# Swapping side chains on a nanobody against an IclR-type helix-turn-helix protein

The target is a protein from Actinomycetota that contains an IclR-type helix-turn-helix (HTH) domain. The sequence used here may be just one domain of the full protein.

Target sequence: MAGPRMTLPTQLVLRTLMTDPTREYYGLEICAEAGLPSGTIHPILARLERVGWLRSRWEEVDPVREGRPRRRYYSIDPASVAPVRAALHRADRSATALAHLRPRLAGER

The binder is a nanobody of 115 residues. Numbering runs sequentially along each chain and follows no antibody scheme.

Starting nanobody: QVQLQESGGGLVQAGGSLRLSCAASGSSVSTADMTWYRQAPGKQREWVATMVSDGLRIYASSVEGRFTLSRDNAKNTVYLQMNSLKPEDTAVYYCNLKKDHKHYWGQGTQVTVSS

Predicted complex (target, then binder):
């Protein structure tokens, strides 16, 4: 199974979660930490869960008693820590390669 | 009541080794996720390594290849073997037990790595 496309927003979400891959994060927390709006975050979380890199669960609370909606928590699947790390490392190598080429790109275009 | 006791910290020269222990009571280490965190002065607490309840071991990139988790179920204890220590490993190391979405913390043990 090919991994998800490693767009910059996807990398930011994954780096946030990899700060502590054993922790559960809720959606607004991920938005704040990654510096991305919720409209960008939620499709990324859905794709990452679909490929099996994340798990999610709903908070076990009564929303009426708590006076707020249930939170959905996300966490990296522990078995996916290695492939996530590898994907981020590959993305870093690609970013380094592009930075090496910047003088040519800036000069020609 | 779950209680955790860390031990094994101390002062060591760069390149040296230490083994930290986390002894648990009130819950089995074999049915919980056991995590080491560390916190250096003025810094946020940092995840170091986790032994998942099924035995999978995961490590932060900064320690992978240098630190090794192990578990002794008979002693209800998790160990963190720290090799090739660097001054940046200097911190208070905390053991965390996670079970049923609840976290339990030890008091921490100081590790100081001098250059």
């Amino acid at each position: 199974m090919a991994g998800p496309r490693m767009t910059l927003p996807t990398q930011l979400v994954l780096r946030t979660l990899m700060t502590d891959p054993t922790r559960e994060y809720y959606g607004l927390e991920i938005c704040a930490e990654a510096g991305l709006p919720s409209g960008t975050i939620h499709p990324i979380l859905a794709r990452l869960e679909r490929v099996g890199w994340l798990r999610s669960r709903w908070e076990e609370v009564d929303p009426v008693r708590e006076g707020r909606p249930r939170r959905r928590y996300y966490s990296i699947d522990p078995a996916s820590v290695a492939p996530v790390r590898a994907a981020l490392h590959r993305a870093d190598r690609s970013a380094t390669a592009l930075a090496h080429l910047r003088p040519r790109l800036a000069g020609e275009r | 009541q779950v209680q955790l006791q860390e031990s094994g910290g101390g002062l060591v020269q760069a390149g040296g080794s230490l083994r930290l222990s986390c002894a648990a009571s009130g819950s089995s280490v074999s049915t919980a996720d056991m995590t080491w965190y560390r916190q250096a002065p003025g810094k946020q607490r940092e995840w170091v390594a986790t032994m998942v309840s099924d035995g999978l071991r995961i490590y932060a990139s900064s320690v992978e290849g240098r630190f090794t988790l192990s578990r002794d179920n008979a002693k209800n204890t998790v160990y963190l073997q720290m090799n090739s220590l660097k001054p940046e490993d200097t911190a208070v190391y905390y053991c965390n037990l996670k079970k049923d979405h609840k976290h339990y913390w030890g008091q921490g043990t100081q590790v100081t790595v001098s250059s």

The site on the target combines a loop from Asp20 to Arg23, the helical residues Thr19, Pro78, Ala79, Val81 and Arg85, and the strand residues Glu24 and Arg57. The starting nanobody meets it mostly through CDR2 and the framework, where Tyr37 hydrogen-bonds to the target's Asp20, Trp47 rests on Asp20 and Pro21, and Glu64 forms a salt bridge with Arg85.

Nobody has measured binding here, and every structure and outcome below is a computer prediction. Each mutant carries one swap in the nanobody and is compared with the parent, meaning the best design up to that point.

## Ile58 to Val

Ile58, in CDR2, rests against the target's Val81, and valine shortens it by one carbon. For this binder, the swap is predicted to hinder binding severely. The mutant has no reliable docked structure, so there are no new contacts to inspect. Perhaps the missing carbon is needed for a snug hydrophobic fit. Ile58 stays.

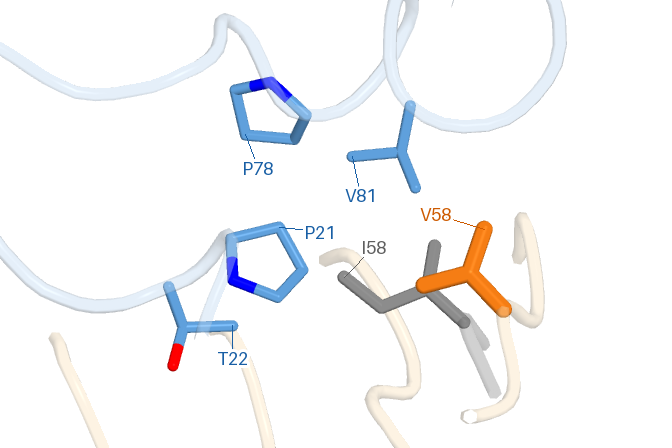
Ile58 to Val near the target's Pro21, Thr22, Pro78 and Val81, with the old side chain in gray, the new one in orange and target residues in blue. In every panel, a dashed line is a polar contact in that particular model; a bond that most other predictions lack is treated as absent in the text.

## Asp54 to Ser

Asp54, also in CDR2, makes no lasting contact with the target. It would seem that serine here leaves the predicted affinity higher. Ser54 does not engage the target either, although the binder's His101 gains a hydrogen bond to the target's Arg57. The effect may be indirect, through loop shape or the loss of a negative charge. This mutant becomes the parent.

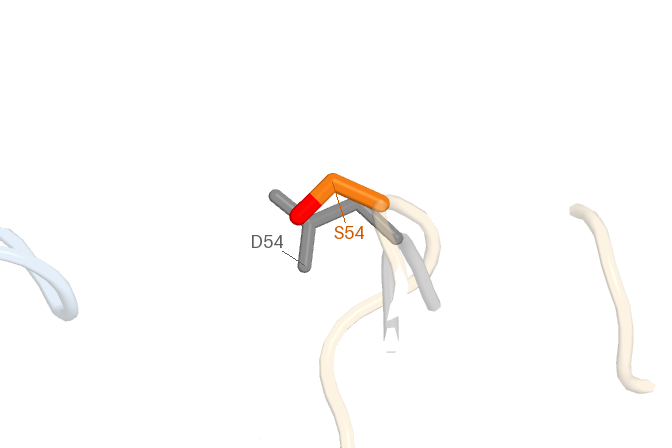
Asp54 to Ser, with no target residue near enough to be drawn.

## Leu56 to Tyr

Leu56 of CDR2 lies against the target's Pro78 and Ala79. The tyrosine variant shows poorer predicted binding. Tyr56 touches the same two residues, so the contacts alone do not explain the drop. A broad, rigid ring may sit less comfortably on these small side chains than leucine does. The parent keeps Leu56.

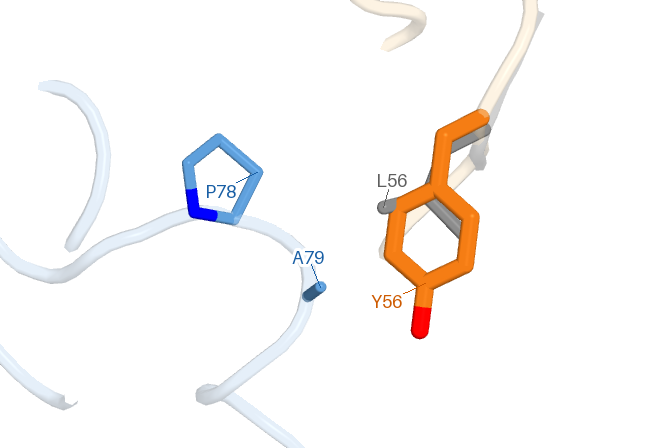
Leu56 to Tyr beside the target's Pro78 and Ala79.

## Ile58 to Val, with Ser54 in place

Ile58 still touches the target's Val81, and the swap to valine is now made on the Ser54 parent. For this binder too, it is expected to hinder binding, though less drastically. This time the complex can be modelled, and Val58 still reaches Val81. Keeping a contact is apparently not the same as filling the space well. Isoleucine remains.

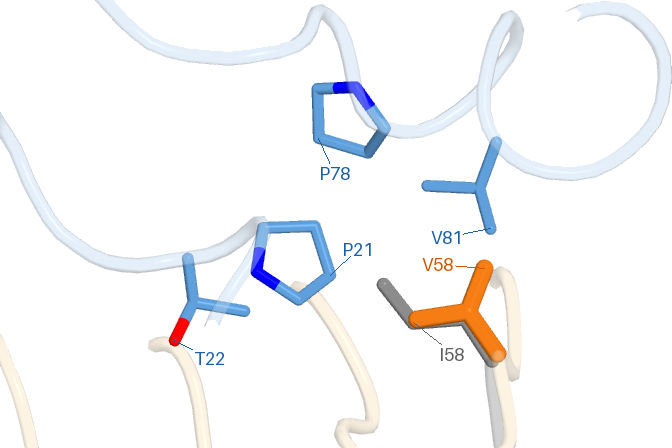
Ile58 to Val among the target's Pro21, Thr22, Pro78 and Val81.

## Leu56 to Trp

Here Leu56, with its contacts to the target's Pro78 and Ala79, gives way to the largest side chain of all. Tryptophan appears to leave the computed affinity much lower, and the prediction settles on no trustworthy binding position. Together with tyrosine, this suggests that aromatic bulk is poorly accommodated here, and the bigger the ring system, the greater the cost. The swap is dropped.

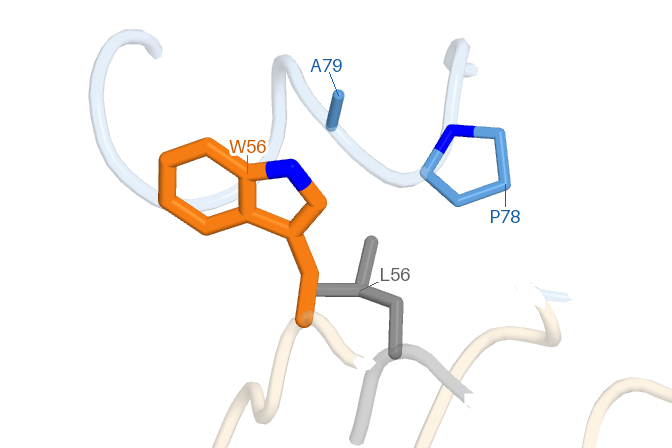
Leu56 to Trp next to the target's Pro78 and Ala79.

## Tyr59 to Asp

Tyr59 in CDR2 makes a backbone hydrogen bond with the target's Arg85. The aspartate variant shows essentially unchanged binding in the model. Asp59 keeps that bond, as makes sense for an interaction that uses the main chain. Its negative charge finds no salt bridge with the arginine, and the parent stays as it is.

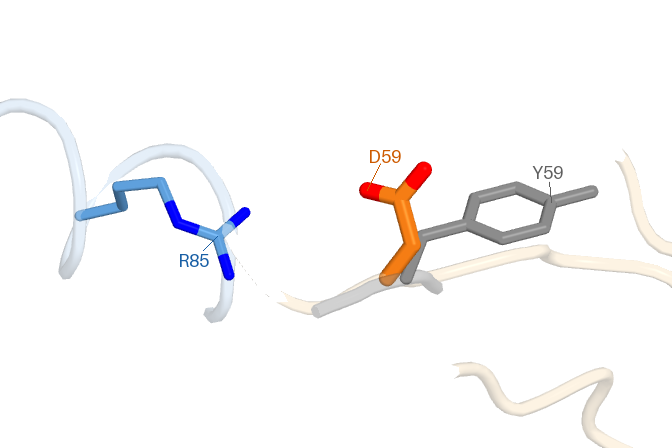
Tyr59 to Asp, shown with the target's Arg85.

## Thr50 to Ala

Thr50 of CDR2 sits against the target's Thr22, and alanine strips away its hydroxyl and a methyl group. For this binder, the swap is predicted to be binding-neutral. Ala50 only grazes Thr22, which suggests that this contact contributes little in the current parent. With nothing gained, Thr50 is retained.

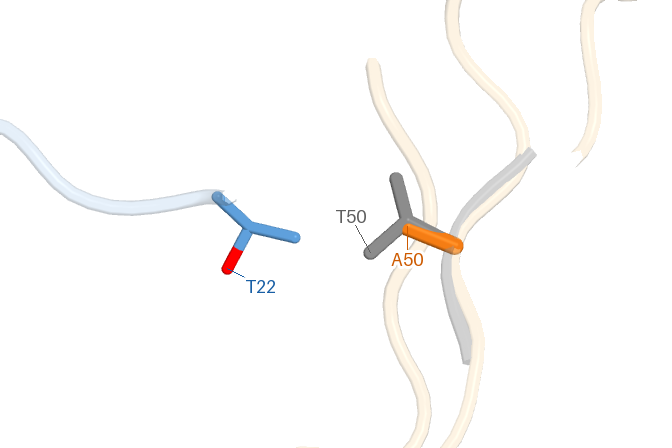
Thr50 to Ala opposite the target's Thr22.

## Leu56 to Met

Methionine offers a flexible, unbranched alternative to Leu56 against the target's Pro78 and Ala79. It would seem to leave the modelled affinity where it was. Met56 keeps both contacts. A nonpolar chain of about leucine's volume can probably adapt to this patch in a way the aromatic rings cannot. The parent is unchanged.

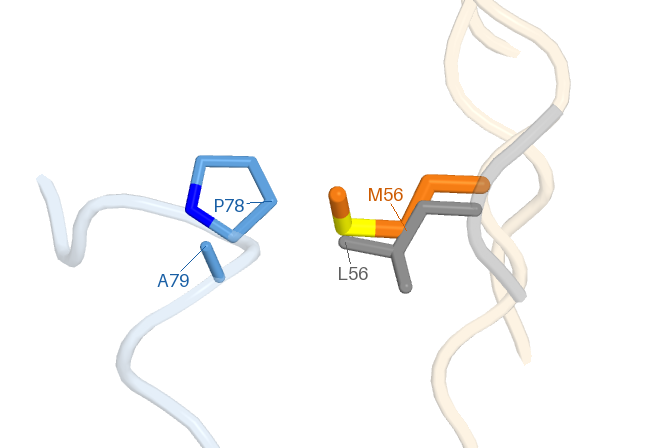
Leu56 to Met against the target's Pro78 and Ala79.

## His101 to Tyr

His101, in CDR3, both leans on the target's Arg57 and hydrogen-bonds to it. The tyrosine variant shows about the same predicted binding. Tyr101 loses the hydrogen bond but still lies against Arg57 and also reaches the target's Glu24. The broader contact may make up for the lost bond. His101 stays.

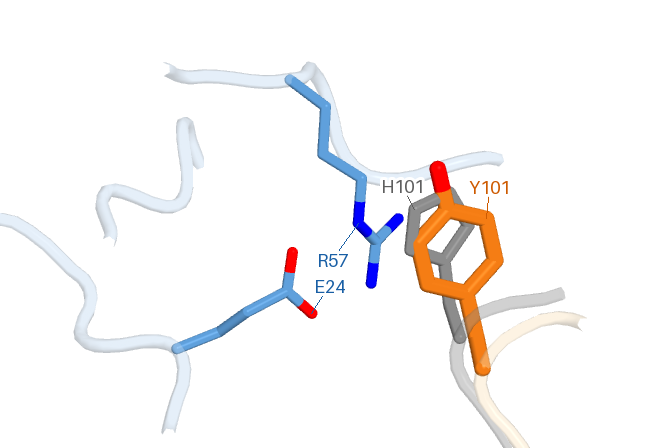
His101 to Tyr with the target's Glu24 and Arg57.

## Val52 to Thr

Val52 in CDR2 touches the target's Pro78. Threonine has nearly the same shape, with a hydroxyl in place of one methyl. For this binder, the swap is computed to be binding-neutral. Thr52 holds on to Pro78, so a compact shape may matter more here than being strictly nonpolar. Valine is kept.

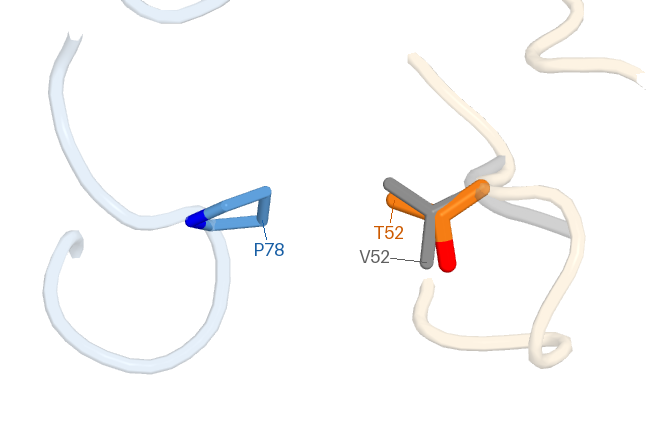
Val52 to Thr beside the target's Pro78.

## Thr35 to Lys

Thr35, assigned here to CDR1, only brushes the target's Thr22. It would seem that lysine leaves the predicted affinity higher. Lys35 forms a salt bridge with the target's Asp20 and a hydrogen bond with Thr22.

The neighbors adjust too. The binder's Thr50 gains a hydrogen bond to Thr22 and Ile58 picks up Pro78, while Leu56 lets go of Ala79. The longer side chain probably helps by engaging a loop that threonine hardly reaches, though these changes cannot be weighed separately. This mutant is the new parent, carrying Lys35 and Ser54.

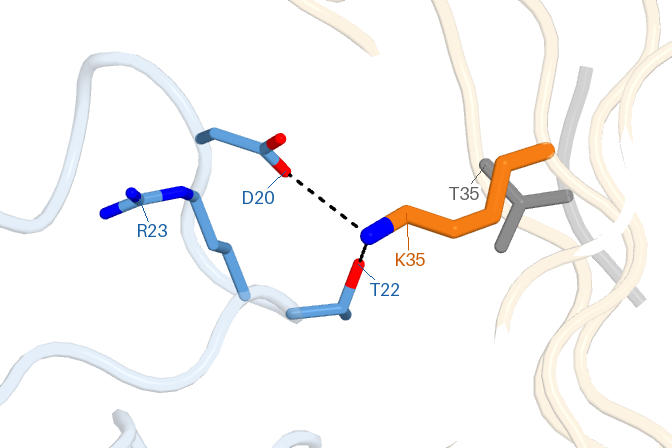
Thr35 to Lys facing the target's Asp20, Thr22 and Arg23.

## Leu56 to Ile

In this parent, Leu56 touches only Pro78 of the target. The isoleucine variant shows no real change in expected binding. Ile56 reaches both Pro78 and Ala79, and the binder's Lys98 gains a salt bridge with the target's Glu24, yet the added contacts bring no net benefit. Like methionine, isoleucine seems simply to be an acceptable size. Leu56 remains.

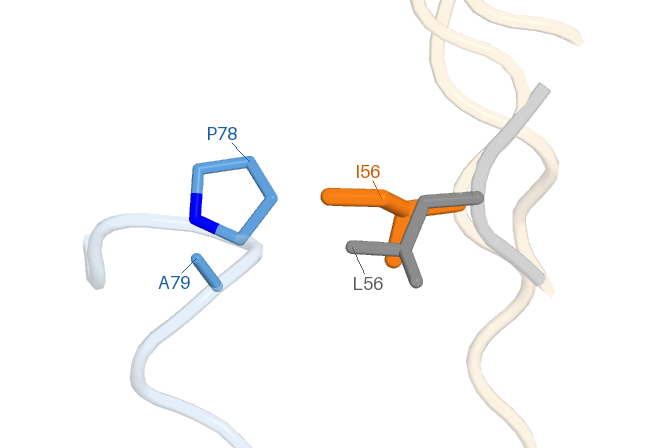
Leu56 to Ile near the target's Pro78 and Ala79.

## Lys35 to Pro

Lys35 has a salt bridge to the target's Asp20 and a hydrogen bond to Thr22, and proline's side chain can make neither. For this binder, the swap is predicted to be binding-neutral. Pro35 nestles against Thr22, and the binder's Ile58 gains a contact with the target's Pro21.

So the salt bridge looks dispensable. What lysine and proline share is real contact with Thr22, one through a polar bond and the other through close fit. The parent keeps Lys35.

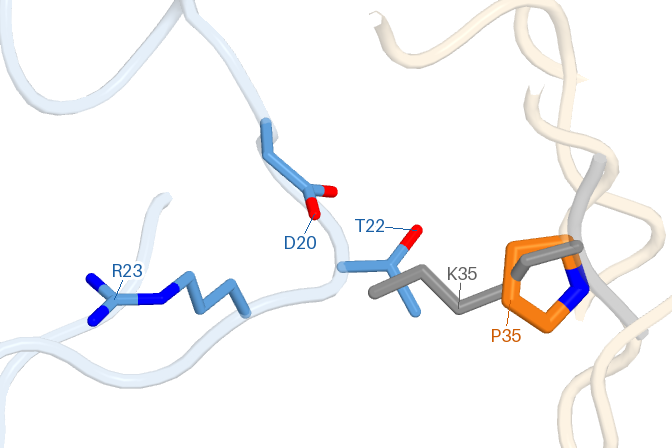
Lys35 to Pro alongside the target's Asp20, Thr22 and Arg23.

## Ile58 to Met

Ile58 now spans the target's Pro78 and Val81. Methionine, similar in volume but longer and unbranched, appears to leave the modelled affinity far lower. Met58 touches Thr22 and Val81 but not Pro78. The binder's Val52 loses Pro78 as well, while Lys35 settles against Thr22. The longer chain may disturb how CDR2 seats on the proline. The swap is discarded.

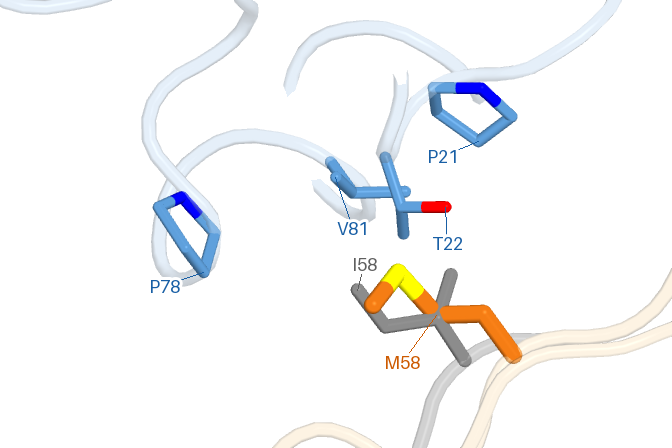
Ile58 to Met amid the target's Pro21, Thr22, Pro78 and Val81.

## Ile58 to Phe

This mutant puts an aromatic ring where Ile58 meets the target's Pro78 and Val81. The phenylalanine variant shows much poorer predicted binding. Phe58 keeps both contacts and adds Thr22, but the binder's Leu56 comes away from Pro78. With smaller, longer and bulkier replacements all losing ground, the likely requirement is isoleucine's particular branched shape. Ile58 is retained.

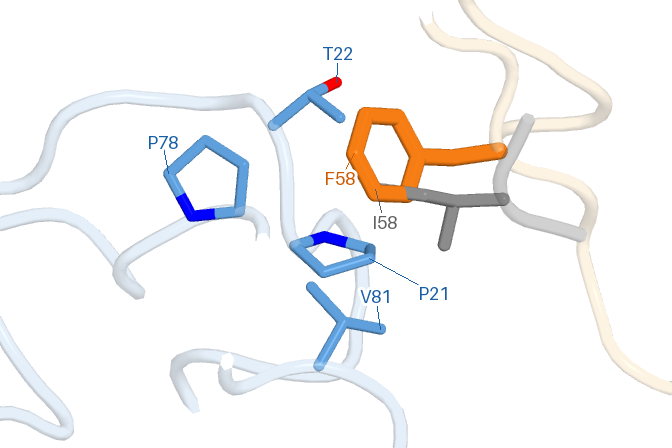
Ile58 to Phe, drawn with the target's Pro21, Thr22, Pro78 and Val81.

## Tyr59 to Leu

Tyr59's contact is still its backbone hydrogen bond with the target's Arg85. For this binder, leucine is predicted to help binding. Leu59 keeps that bond and adds none, while the binder's Lys35 now also presses against the target's Thr22. The contacts offer no direct explanation, so the side chain may act within the nanobody itself. Leu59 joins Lys35 and Ser54 in the new parent.

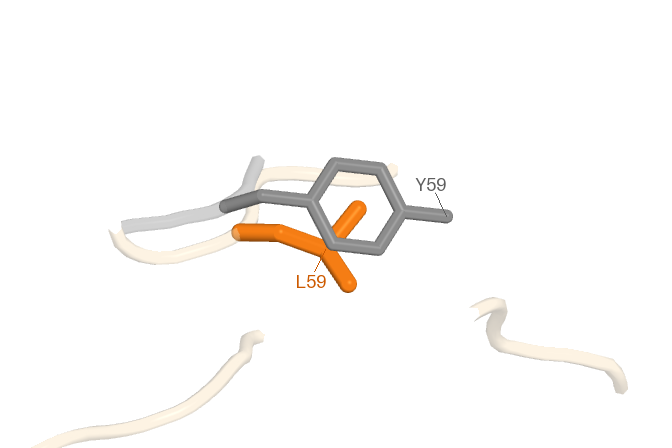
Tyr59 to Leu, with no target residue close enough to appear.

## Val52 to Phe

Val52 continues to rest on the target's Pro78. It would seem that phenylalanine leaves the computed affinity lower. Phe52 keeps Pro78 and extends to the target's Thr22. Since valine-sized threonine was tolerated, the ring is probably too bulky for the space between them. The parent keeps Val52.

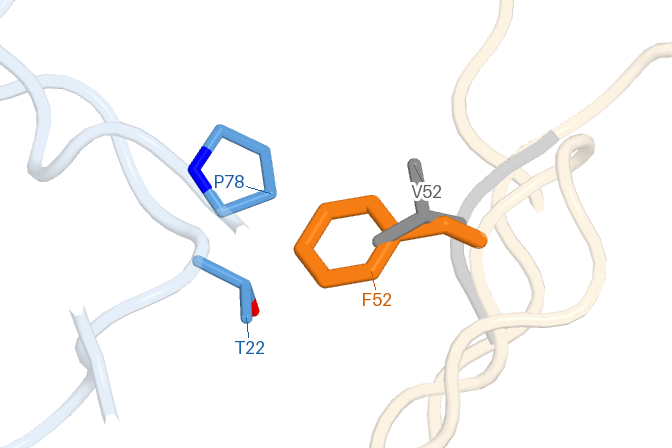
Val52 to Phe with the target's Thr22 and Pro78.

## Lys35 to Thr

Lys35 now pairs with the target's Asp20, lies against Thr22, and hydrogen-bonds to both that residue's side chain and its backbone. Threonine restores the starting residue. This variant shows poorer predicted binding.

Thr35 hardly reaches Thr22. The binder's Thr50 loses its hydrogen bond to Thr22, Ile58 loses Pro78, and Leu56 regains Ala79. That reverses the shifts that came with lysine and supports the idea that position 35 needs a firm hold on the target's loop. Lys35 stays.

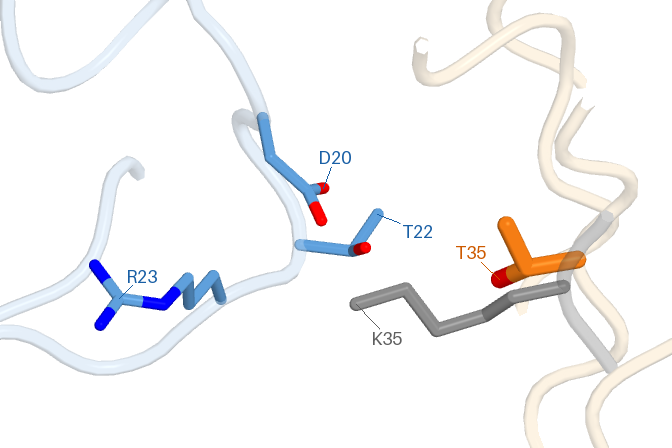
Lys35 to Thr opposite the target's Asp20, Thr22 and Arg23.

## Leu59 to Met

Leu59 contacts the target through the backbone hydrogen bond with Arg85. For this binder, methionine is expected to be binding-neutral. Met59 preserves the bond, as every residue tried here does. Leucine and methionine seem interchangeable, hinting at a preference for a medium-sized nonpolar side chain that the target contacts do not explain. Leu59 is kept.

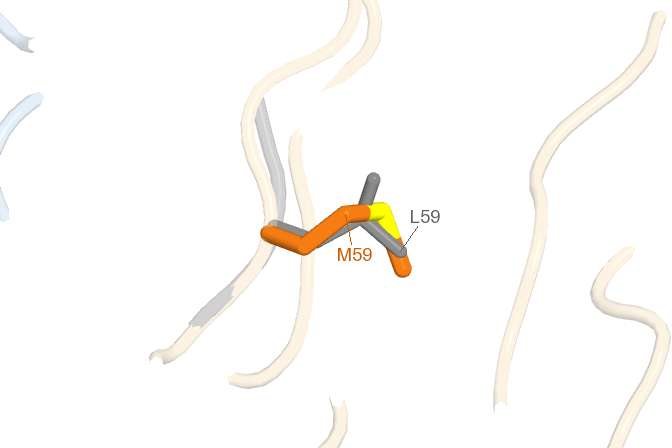
Leu59 to Met, with no target residue within drawing range.

## The best design

The best design carries three swaps: Thr35 to Lys, Asp54 to Ser and Tyr59 to Leu. It is predicted to bind far better than the starting nanobody, and its interface is modelled with confidence.

Final nanobody: QVQLQESGGGLVQAGGSLRLSCAASGSSVSTADMKWYRQAPGKQREWVATMVSSGLRILASSVEGRFTLSRDNAKNTVYLQMNSLKPEDTAVYYCNLKKDHKHYWGQGTQVTVSS

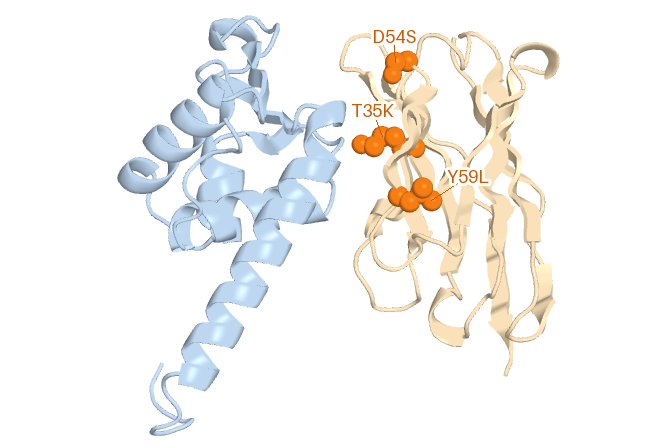
The whole final complex, with the target in pale blue, the binder in pale orange and the side chains that differ from the start as orange spheres.

## What this target wants from a binder

The predictions favor a firm hold on the target's loop from Asp20 to Thr22. Lysine at binder position 35 supplies it with a salt bridge and hydrogen bonds, proline does about as well through close contact, and threonine falls short. Thr50 also meets this loop, though alanine was tolerated there before Lys35 arrived. Tyr37 and Trp47 on the loop, and Glu64 at the target's Arg85, are part of the interface but were never varied.

Against the target's Pro78 and Val81, the predictions favor nonpolar side chains of closely matched size. Binder position 58 is the strictest and wants isoleucine. Position 52 takes compact valine or threonine, and position 56 takes leucine, isoleucine or methionine.

Elsewhere there is more freedom. Binder position 101 can meet the target's Arg57 with histidine or tyrosine. Position 59 reaches Arg85 through its backbone and does best with leucine or methionine, while position 54, which makes no steady contact, does better with serine than aspartate.

The swaps to avoid, going by these predictions, are aromatic rings at 52, 56 and 58, and valine or methionine at 58. Several of them touch more of the target than the residue they replace and still fare worse, so aim for fit rather than extra contact.